Reshaping a minibinder for a CheW-like domain

A phenylalanine on a short helix marked one edge of the binding site on this target, a CheW-like domain-containing protein from a Gammaproteobacteria bacterium. Beside it lay a greasy patch of leucine, valine, proline and isoleucine. All structures here were computed, as was every verdict on binding; nothing was measured.

Target sequence: MTDHSDELPLDGFLRVNALLLPVATTPLLVPMSAIAEIVSDDISITPFEAKDERFYGWIRWRNQTLPLLSFEGLSGTTQLPFTAASHIVILNAIGDASKSSFYGLVLQGFPRRIDIANSGGTRPIEKQKDVPGVLYNAELGAELVRIPDFEFLEMLIAEAPAPNDD

Starting binder, 70 residues: PTELAALLLASRATRRKDGKREAYQMKDPKITLIRDTDDVEVYRLEDEDGAILYLFFSKDGNLIAEEWED

The predicted pose of the binder on its target:
Amino acid sequence: MTDHSDELPLDGFLRVNALLLPVATTPLLVPMSAIAEIVSDDISITPFEAKDERFYGWIRWRNQTLPLLSFEGLSGTTQLPFTAASHIVILNAIGDASKSSFYGLVLQGFPRRIDIANSGGTRPIEKQKDVPGVLYNAELGAELVRIPDFEFLEMLIAEAPAPNDD
Amino acid sequence: PTELAALLLASRATRRKDGKREAYQMKDPKITLIRDTDDVEVYRLEDEDGAILYLFFSKDGNLIAEEWED
């Protein structure tokens, strides 16, 4: 019998967990600490006045108005329609460039928790320079994943128009 | 598998600066495996701003410790 279950992780005794975020192309792999909330409730989206494929618009979340990013819209393709199959995740913004401490991202399915240690081998991590919002390509077990460029995303949310006073 | 974990952890690290804990994002660090024993793997991550973070993993992939270089 082991007593490891009695030991609380205070300063880095932890499984390294990530969240796999489904987007239309290769899924995004993010650390759990980047996630403020996986939204379970319906949220009304207020579109911007001027069309911008990179954004669905604004959403209200915990008494804040946040921009809602379309990952598919970043690469010059048309954003996918928001449907009943879409999900929203709220991400922390910690860089100096952002106007908001949080932003939303539309997903094309429900996020999946990944335990990195138990996912099998990894392949070499390769920089991706030609896909907006992506920093690295990698393989996790048999699955191709992408690590997002958080600085790029946070600079994009700083470009969103200011919402009206709500 | 631990190199990917190290990059993910570095993207949302916690650093003490001036006696306060703060969130820190290591952007595209240079990552080096500097120790690989029967018990531990140690990665050194250095970003363009000169911040250096050491991440210590057990051989089963759990994070044991993290240390910033002063």

The binder laid its first helix across that patch, and Arg12, just past the helix, reached the target's Phe150. Each mutant was built on and compared with the baseline, the best design up to that point. Swaps always refer to the binder.

1. The first mutant combined L8N, L9F, R21F and F57D. Leu8 sat against the target's Leu29, Val30, Pro31 and Ile147, Leu9 and Phe57 met its Val16, and Arg21 had no regular partner. With these swaps in place, predicted binding fell sharply, and no reliable complex emerged. Polar side chains at 8 and 57 probably suited those greasy surfaces poorly.

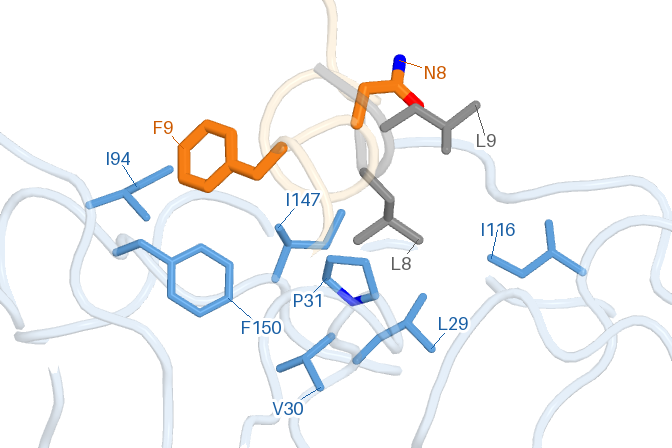
L8N and L9F near target Leu29, Val30, Pro31 and Ile147, with old side chains gray, new ones orange and target residues blue. These views use one predicted model apiece and draw its polar contacts as dashes; the discussion ignores those that don't recur across predictions.

2. L8Q changed the same leucine, while R12K replaced an arginine that lay against the target's Ala34, Ile94 and Phe150 and hydrogen-bonded to its Asn92 backbone. Carrying both, the modelled complex appeared far less stable than the baseline, and its arrangement was uncertain. Lysine kept the charge but lacked arginine's flat tip, and glutamine brought an amide into a nonpolar patch.

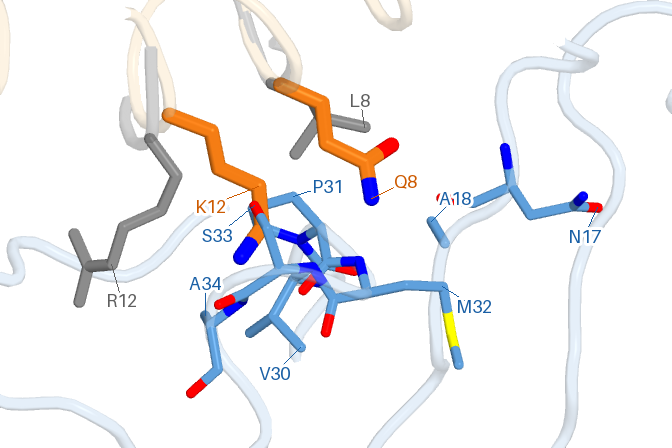
R12K and L8Q, overlaid on the baseline pose, near target Val30, Pro31, Ser33 and Ala34.

3. L7V shortened a helix residue touching the target's Ile125 and Tyr136, and F57Y added a hydroxyl to the ring beside its Val16. The predicted binding outlook was strongly negative, with no dependable placement. Valine's shorter reach and weaker taste for helices may have contributed.

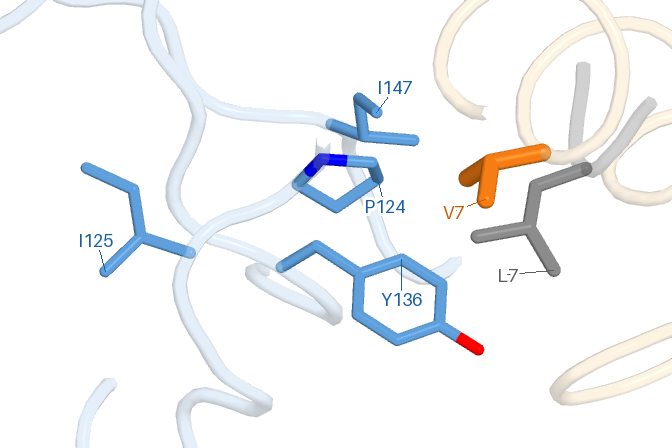
L7V near target Ile125 and Tyr136.

4. E3L replaced a glutamate resting on the target's Ile125, and N62D changed an asparagine that grazed its Leu14 and Arg15. The pair was expected to weaken binding greatly, and the binder found no convincing position. The old contacts offered no explanation, since both swaps looked chemically reasonable.

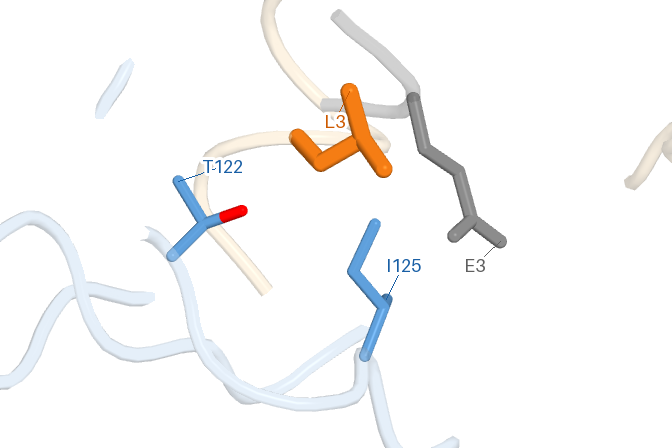
E3L, overlaid on the baseline pose, near target Thr122 and Ile125.

5. Next came L9I, D28A, F57Q and I64V. Leu9 and Phe57 shared the target's Val16, Asp28 formed a salt bridge with its Lys127, and Ile64 met its Phe13. Following these swaps, the computed complex was much less stable and had no trustworthy geometry. Removing a charge pair while trimming nonpolar surface may have been too much at once.

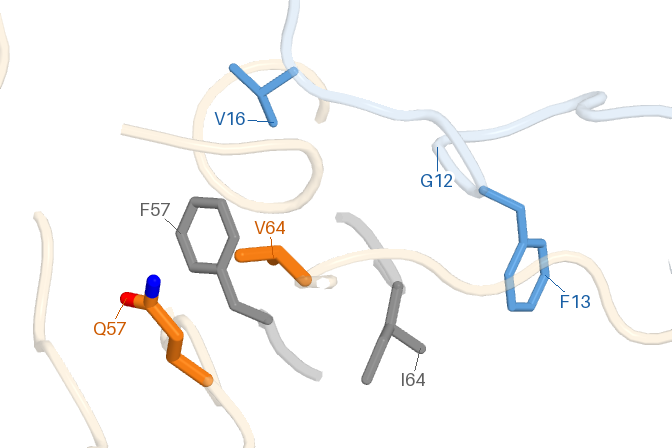
I64V and F57Q, overlaid on the baseline pose, near target Phe13 and Val16.

6. This mutant carried L9M, Y24M, G61Y and I64N. Leu9 touched the target's Val16 and Ile64 its Phe13; Gly61 skimmed its Val16 and Ala117, while Tyr24 had no lasting contact. Against the target, the variant was predicted to perform far worse than the baseline, again without a credible placement. A bulky ring in place of glycine was one possible cause.

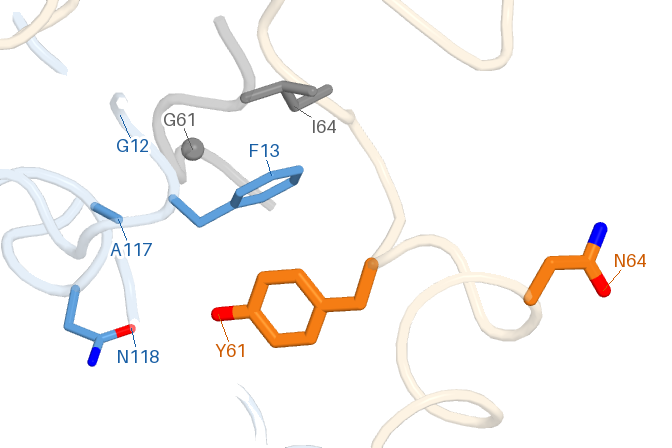
I64N and G61Y, overlaid on the baseline pose, near target Phe13, Ala117 and Asn118.

7. L4R altered a leucine nestled against the target's Leu29, Thr122 and Leu140, and D60M a loop residue just within reach of its Ala117. With both in place, predicted binding dropped steeply and the binder's position was unresolved. Burying a charge among leucines was the likelier problem. The starting design remained the baseline.

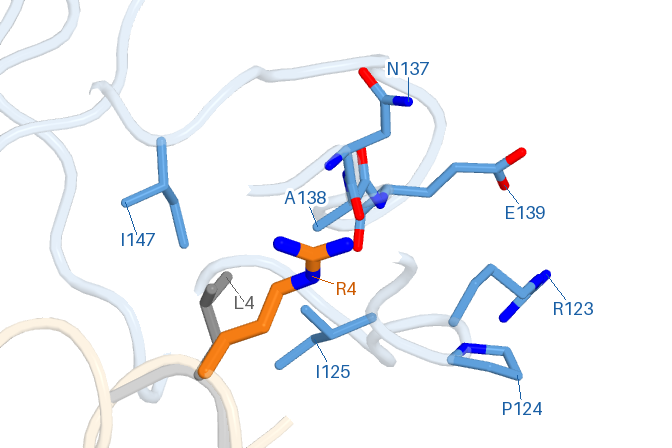
L4R, overlaid on the baseline pose, near target Ile125, Ala138 and Ile147.

8. R12F, S58D and I64L came together. Arg12 lay among the target's Ala34, Asn92, Ile94 and Phe150, Ile64 met its Phe13, and Ser58 had no partner. Carrying these swaps, the modelled complex appeared more stable, and it became the baseline. Phe12 contacted arginine's old neighbors plus the target's Ser33, to which its backbone hydrogen-bonded. The binder's Gln25 and Lys27 also engaged target Asp149, although Leu64 made only faint contact and Asp58 none. An aromatic ring plausibly suited this largely nonpolar pocket, but it was not tested alone.

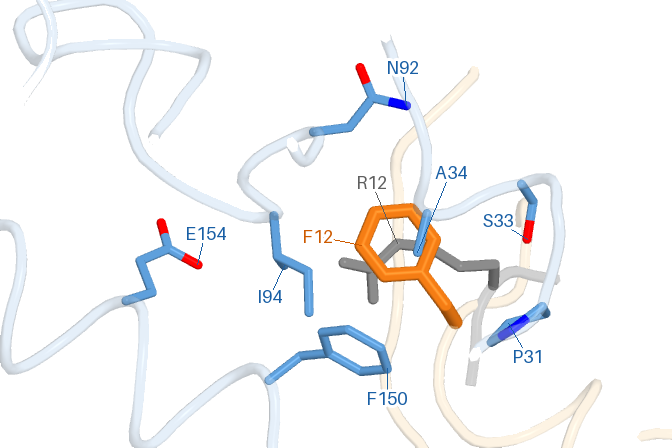
R12F near target Ser33, Ala34, Asn92, Ile94 and Phe150.

9. E41I and L55F changed strand residues that had no consistent contact with the target. The predicted binding outlook was positive, and both were carried forward. Neither new side chain engaged the target, so contacts did not explain the gain. Both residue types favor strands and might have steadied the binder's own sheet.

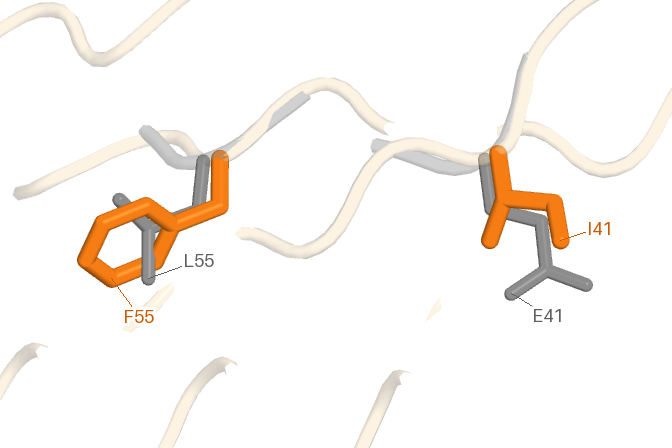
E41I and L55F, with no target residue close enough to draw.

10. E3A, K27H, D60L and L64Q followed. Glu3 now touched the target's Arg123, and Lys27 lay against its Leu135 while forming salt bridges with its Asp149 and Glu151. Asp60 brushed target Ala117, and Leu64 was unengaged. The set was expected to weaken binding and was dropped. His27 hydrogen-bonded to Glu151, but the salt bridges vanished, as did the one from binder Asp28 to target Lys127. Mostly neutral histidine was probably a poor substitute beside an acidic patch.

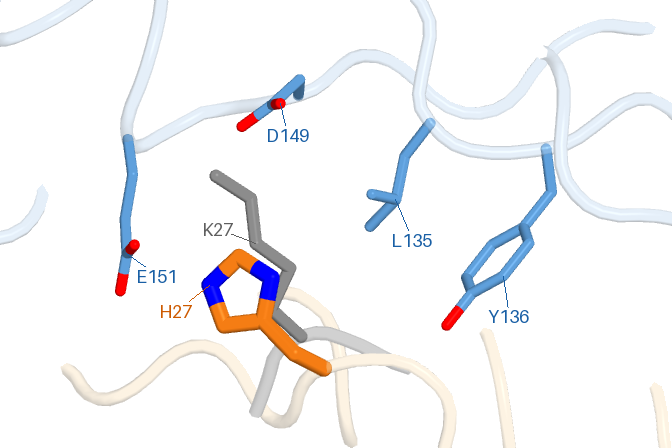
K27H near target Leu135, Asp149 and Glu151.

11. This mutant joined S11K, D28E, P29H and F56I. Ser11 touched the target's Phe150, Asp28 paired with its Lys127, Pro29 grazed its Tyr136, and Phe56 made no steady contact. Following the swaps, the computed complex was far less stable. Lys11 still met Phe150, but Glu28 lost the salt bridge, and the binder's Gln25 lost hydrogen bonds to target Asp149 and Phe150. Keeping the charge at 28 was not enough, perhaps because the longer side chain or the missing proline changed the loop's fit.

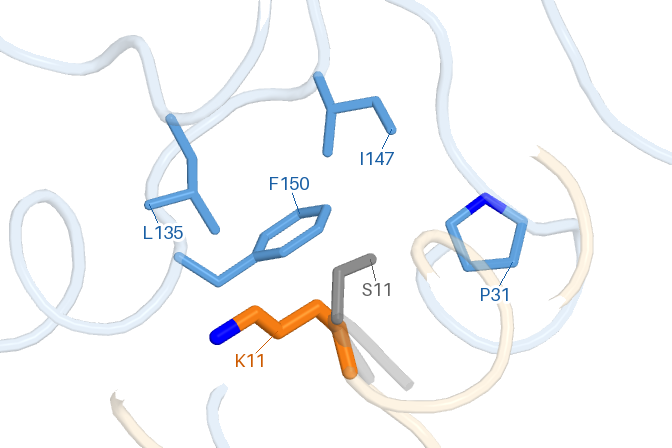
S11K near target Pro31, Ile147 and Phe150.

12. A5T, E22V, K30E and T37N were tried together. Only Ala5 had a regular partner, the target's Val16. Against the target, this variant was predicted to perform better, and it became the baseline. Thr5 kept Val16, added contact with target Ile116 and hydrogen-bonded to that residue's backbone, while the binder's Leu4 also reached Ile116. Threonine's methyl and hydroxyl seemed well matched to a greasy spot with an available backbone partner, though the other swaps, still out of contact, may have helped.

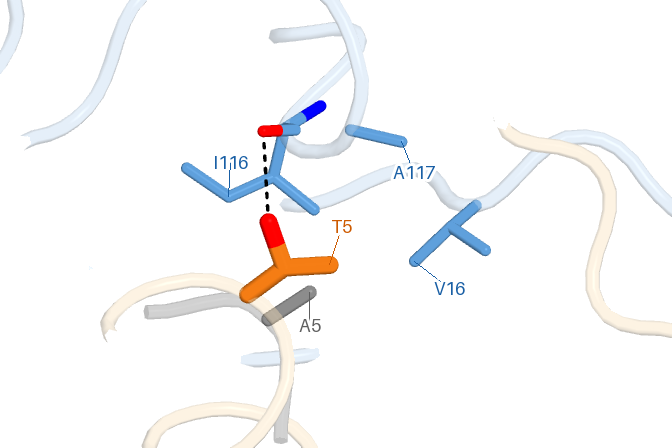
A5T near target Val16, Ile116 and Ala117.

13. Next were L8I, F12L, Q25E and F57L. Leu8 filled the patch around the target's Leu29 and Pro31, Phe12 occupied the pocket by its Phe150, and Phe57 skimmed its Val16. Gln25 hydrogen-bonded to the backbone of target Pro148, Phe150 and Glu151. With these swaps in place, predicted binding fell sharply. The binder docked differently: Leu12 took over much of Leu8's patch, Ile8 moved to Phe150, and Glu25 disengaged. Staying hydrophobic did not preserve the fit, and the target's nearby acids may have repelled glutamate.

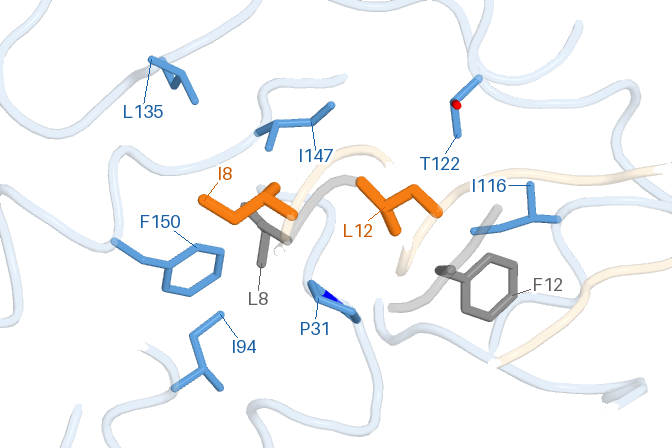
F12L and L8I, with the old binder superposed, near target Pro31, Ile116, Ile147 and Phe150.

14. L8S shrank the leucine at the center of the patch, and N62R replaced a residue lightly touching the target's Phe13, Leu14 and Arg15. Carrying both, the modelled complex appeared far less stable than the baseline. The binder shifted, with Ser8 hydrogen-bonding to target Thr122 and Arg62 meeting target Phe13 and Asn118. The binder's Phe12 slid toward the vacated patch and lost its bond to Ser33, suggesting that Leu8 had held the helix in register.

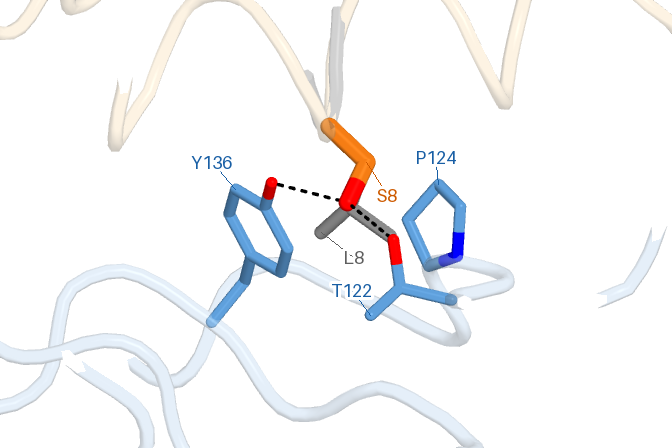
L8S, with the old binder superposed, near target Thr122, Pro124 and Tyr136.

15. This mutant carried E3Y, L4H, G61Y and L64Y. Leu4 rested on the target's Leu29, Ile116 and Ala138, whereas Glu3 was unengaged, Gly61 skimmed the area around target Ala117, and Leu64 grazed target Gly12. The predicted binding outlook was strongly negative. The binder shifted, His4 moved to target Arg123, Pro124 and Ile125, and the tyrosines made little or no contact. Histidine may have been too polar for leucine's seat.

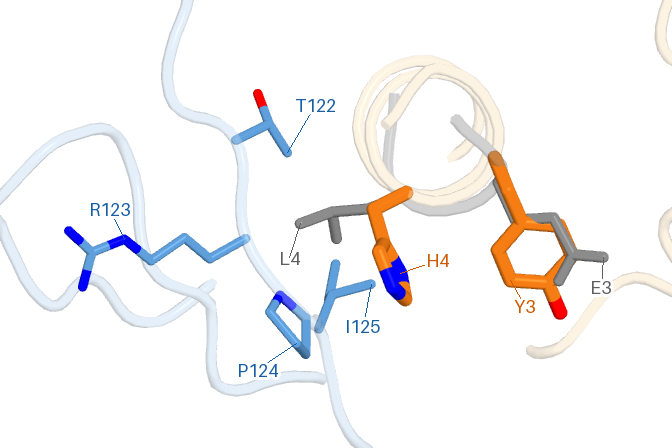
L4H and E3Y, with the old binder superposed, near target Arg123, Pro124 and Ile125.

16. T5A and F12R restored two starting residues, replacing the threonine bonded to the target's Ile116 and the ring beside its Phe150. The pair was expected to weaken binding greatly. Ala5 kept only target Val16, and Arg12 regained its bond to the Asn92 backbone but lacked the one to Ser33. Since the other accepted swaps stayed, this showed that Thr5 and Phe12 mattered as a pair, without dividing the credit.

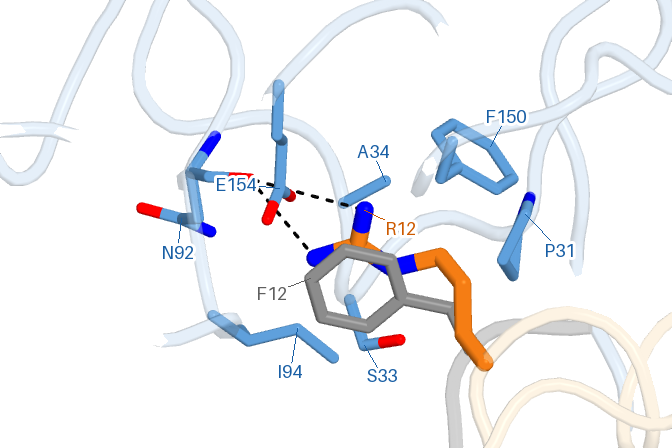
F12R near target Ser33, Asn92, Ile94 and Phe150.

17. S11P, Q25M and L64I came next. Ser11 lightly touched the target's Pro31, Ile147 and Phe150, Gln25 bonded to the backbone around Phe150, and Leu64 grazed target Gly12. Following these swaps, the computed complex was much less stable. The binder shifted; Pro11 and Met25 both met Phe150, but methionine could not replace glutamine's hydrogen bonds. Proline may also have distorted the helix end, as binder Leu4 and Leu8 both lost target Ile116.

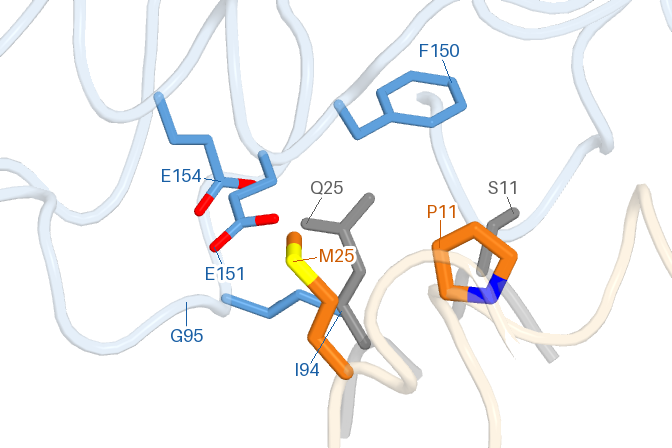
Q25M and S11P, with the old binder superposed, near target Ile94, Phe150 and Glu151.

18. Y24H, Q25L, F57Y and G61V changed that glutamine again, along with residues that only brushed the target: Tyr24 at Ile94, Phe57 at Val16 and Gly61 around Ala117. Against the target, the variant was predicted to perform worse than the baseline. Leu25 leaned on target Ile94, Phe150 and Glu151, and Val61 on Ala117, while His24 and Tyr57 had no regular partners. Again, greasy contact at 25 apparently did not repay the lost hydrogen bonds.

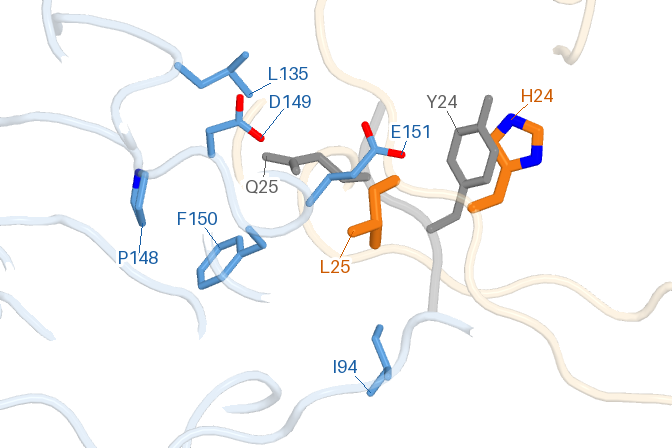
Q25L and Y24H near target Ile94, Pro148, Phe150 and Glu151.

19. L4F enlarged the leucine against the target's Leu29, Ile116 and Ala138, and L9R replaced the one on its Val16. With both in place, predicted binding fell sharply. Phe4 kept its neighbors and added target Thr122 and Ile125, while Arg9 traded Val16 for a hydrogen bond to target Ser33. Losing nonpolar cover over Val16 may have been the cost, although the larger ring could not be cleared of blame.

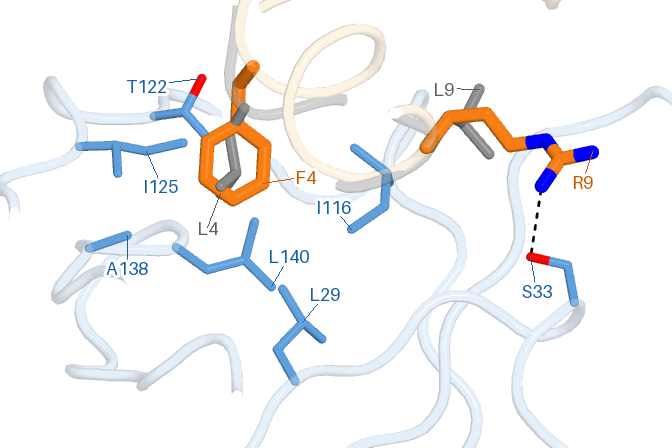
L4F and L9R near target Leu29, Ser33, Ile116 and Ile125.

The best design was mutant 12, which carried A5T, R12F, E22V, K30E, T37N, E41I, L55F, S58D and I64L. Its interface was modelled with confidence, and it was predicted to bind far better than the start.

Final binder: PTELTALLLASFATRRKDGKRVAYQMKDPEITLIRDNDDVIVYRLEDEDGAILYFFFDKDGNLLAEEWED

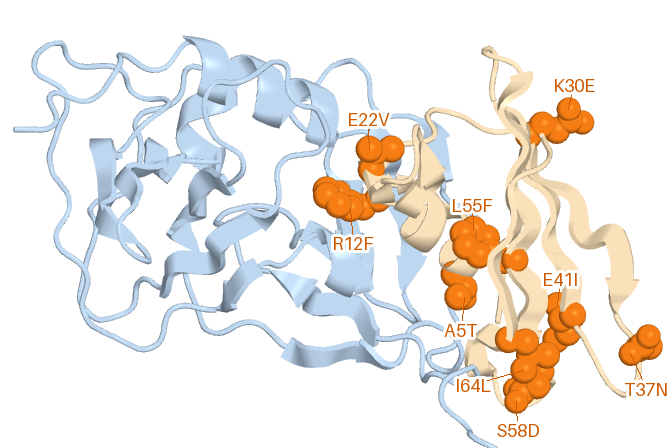
The whole final complex, with the target pale blue, the binder pale orange and side chains that differ from the start as orange spheres.

The predictions favored a binder whose helix presented leucines at 4, 7, 8 and 9, with Leu8 centered on the target's Leu29, Val30, Pro31, Ile116 and Ile147. They favored a small hydroxyl-bearing threonine at 5 for the target's Ile116, together with an aromatic ring at 12 among its Ala34, Ile94 and Phe150. At the rim, they preferred glutamine at 25 for the target's backbone, lysine at 27 for its Asp149 and Glu151, and aspartate at 28 for its Lys127. The binder's Leu63 also retained a backbone hydrogen bond with target Leu14.

Every mutant changed several positions, so the warnings remained inferences. The predictions argued against polar or charged replacements for the helix leucines, proline at 11, and greasy or acidic side chains at 25. Even conservative swaps of those leucines appeared only in mutants with weaker predicted binding, which suggested that this target rewarded shape as well as hydrophobicity.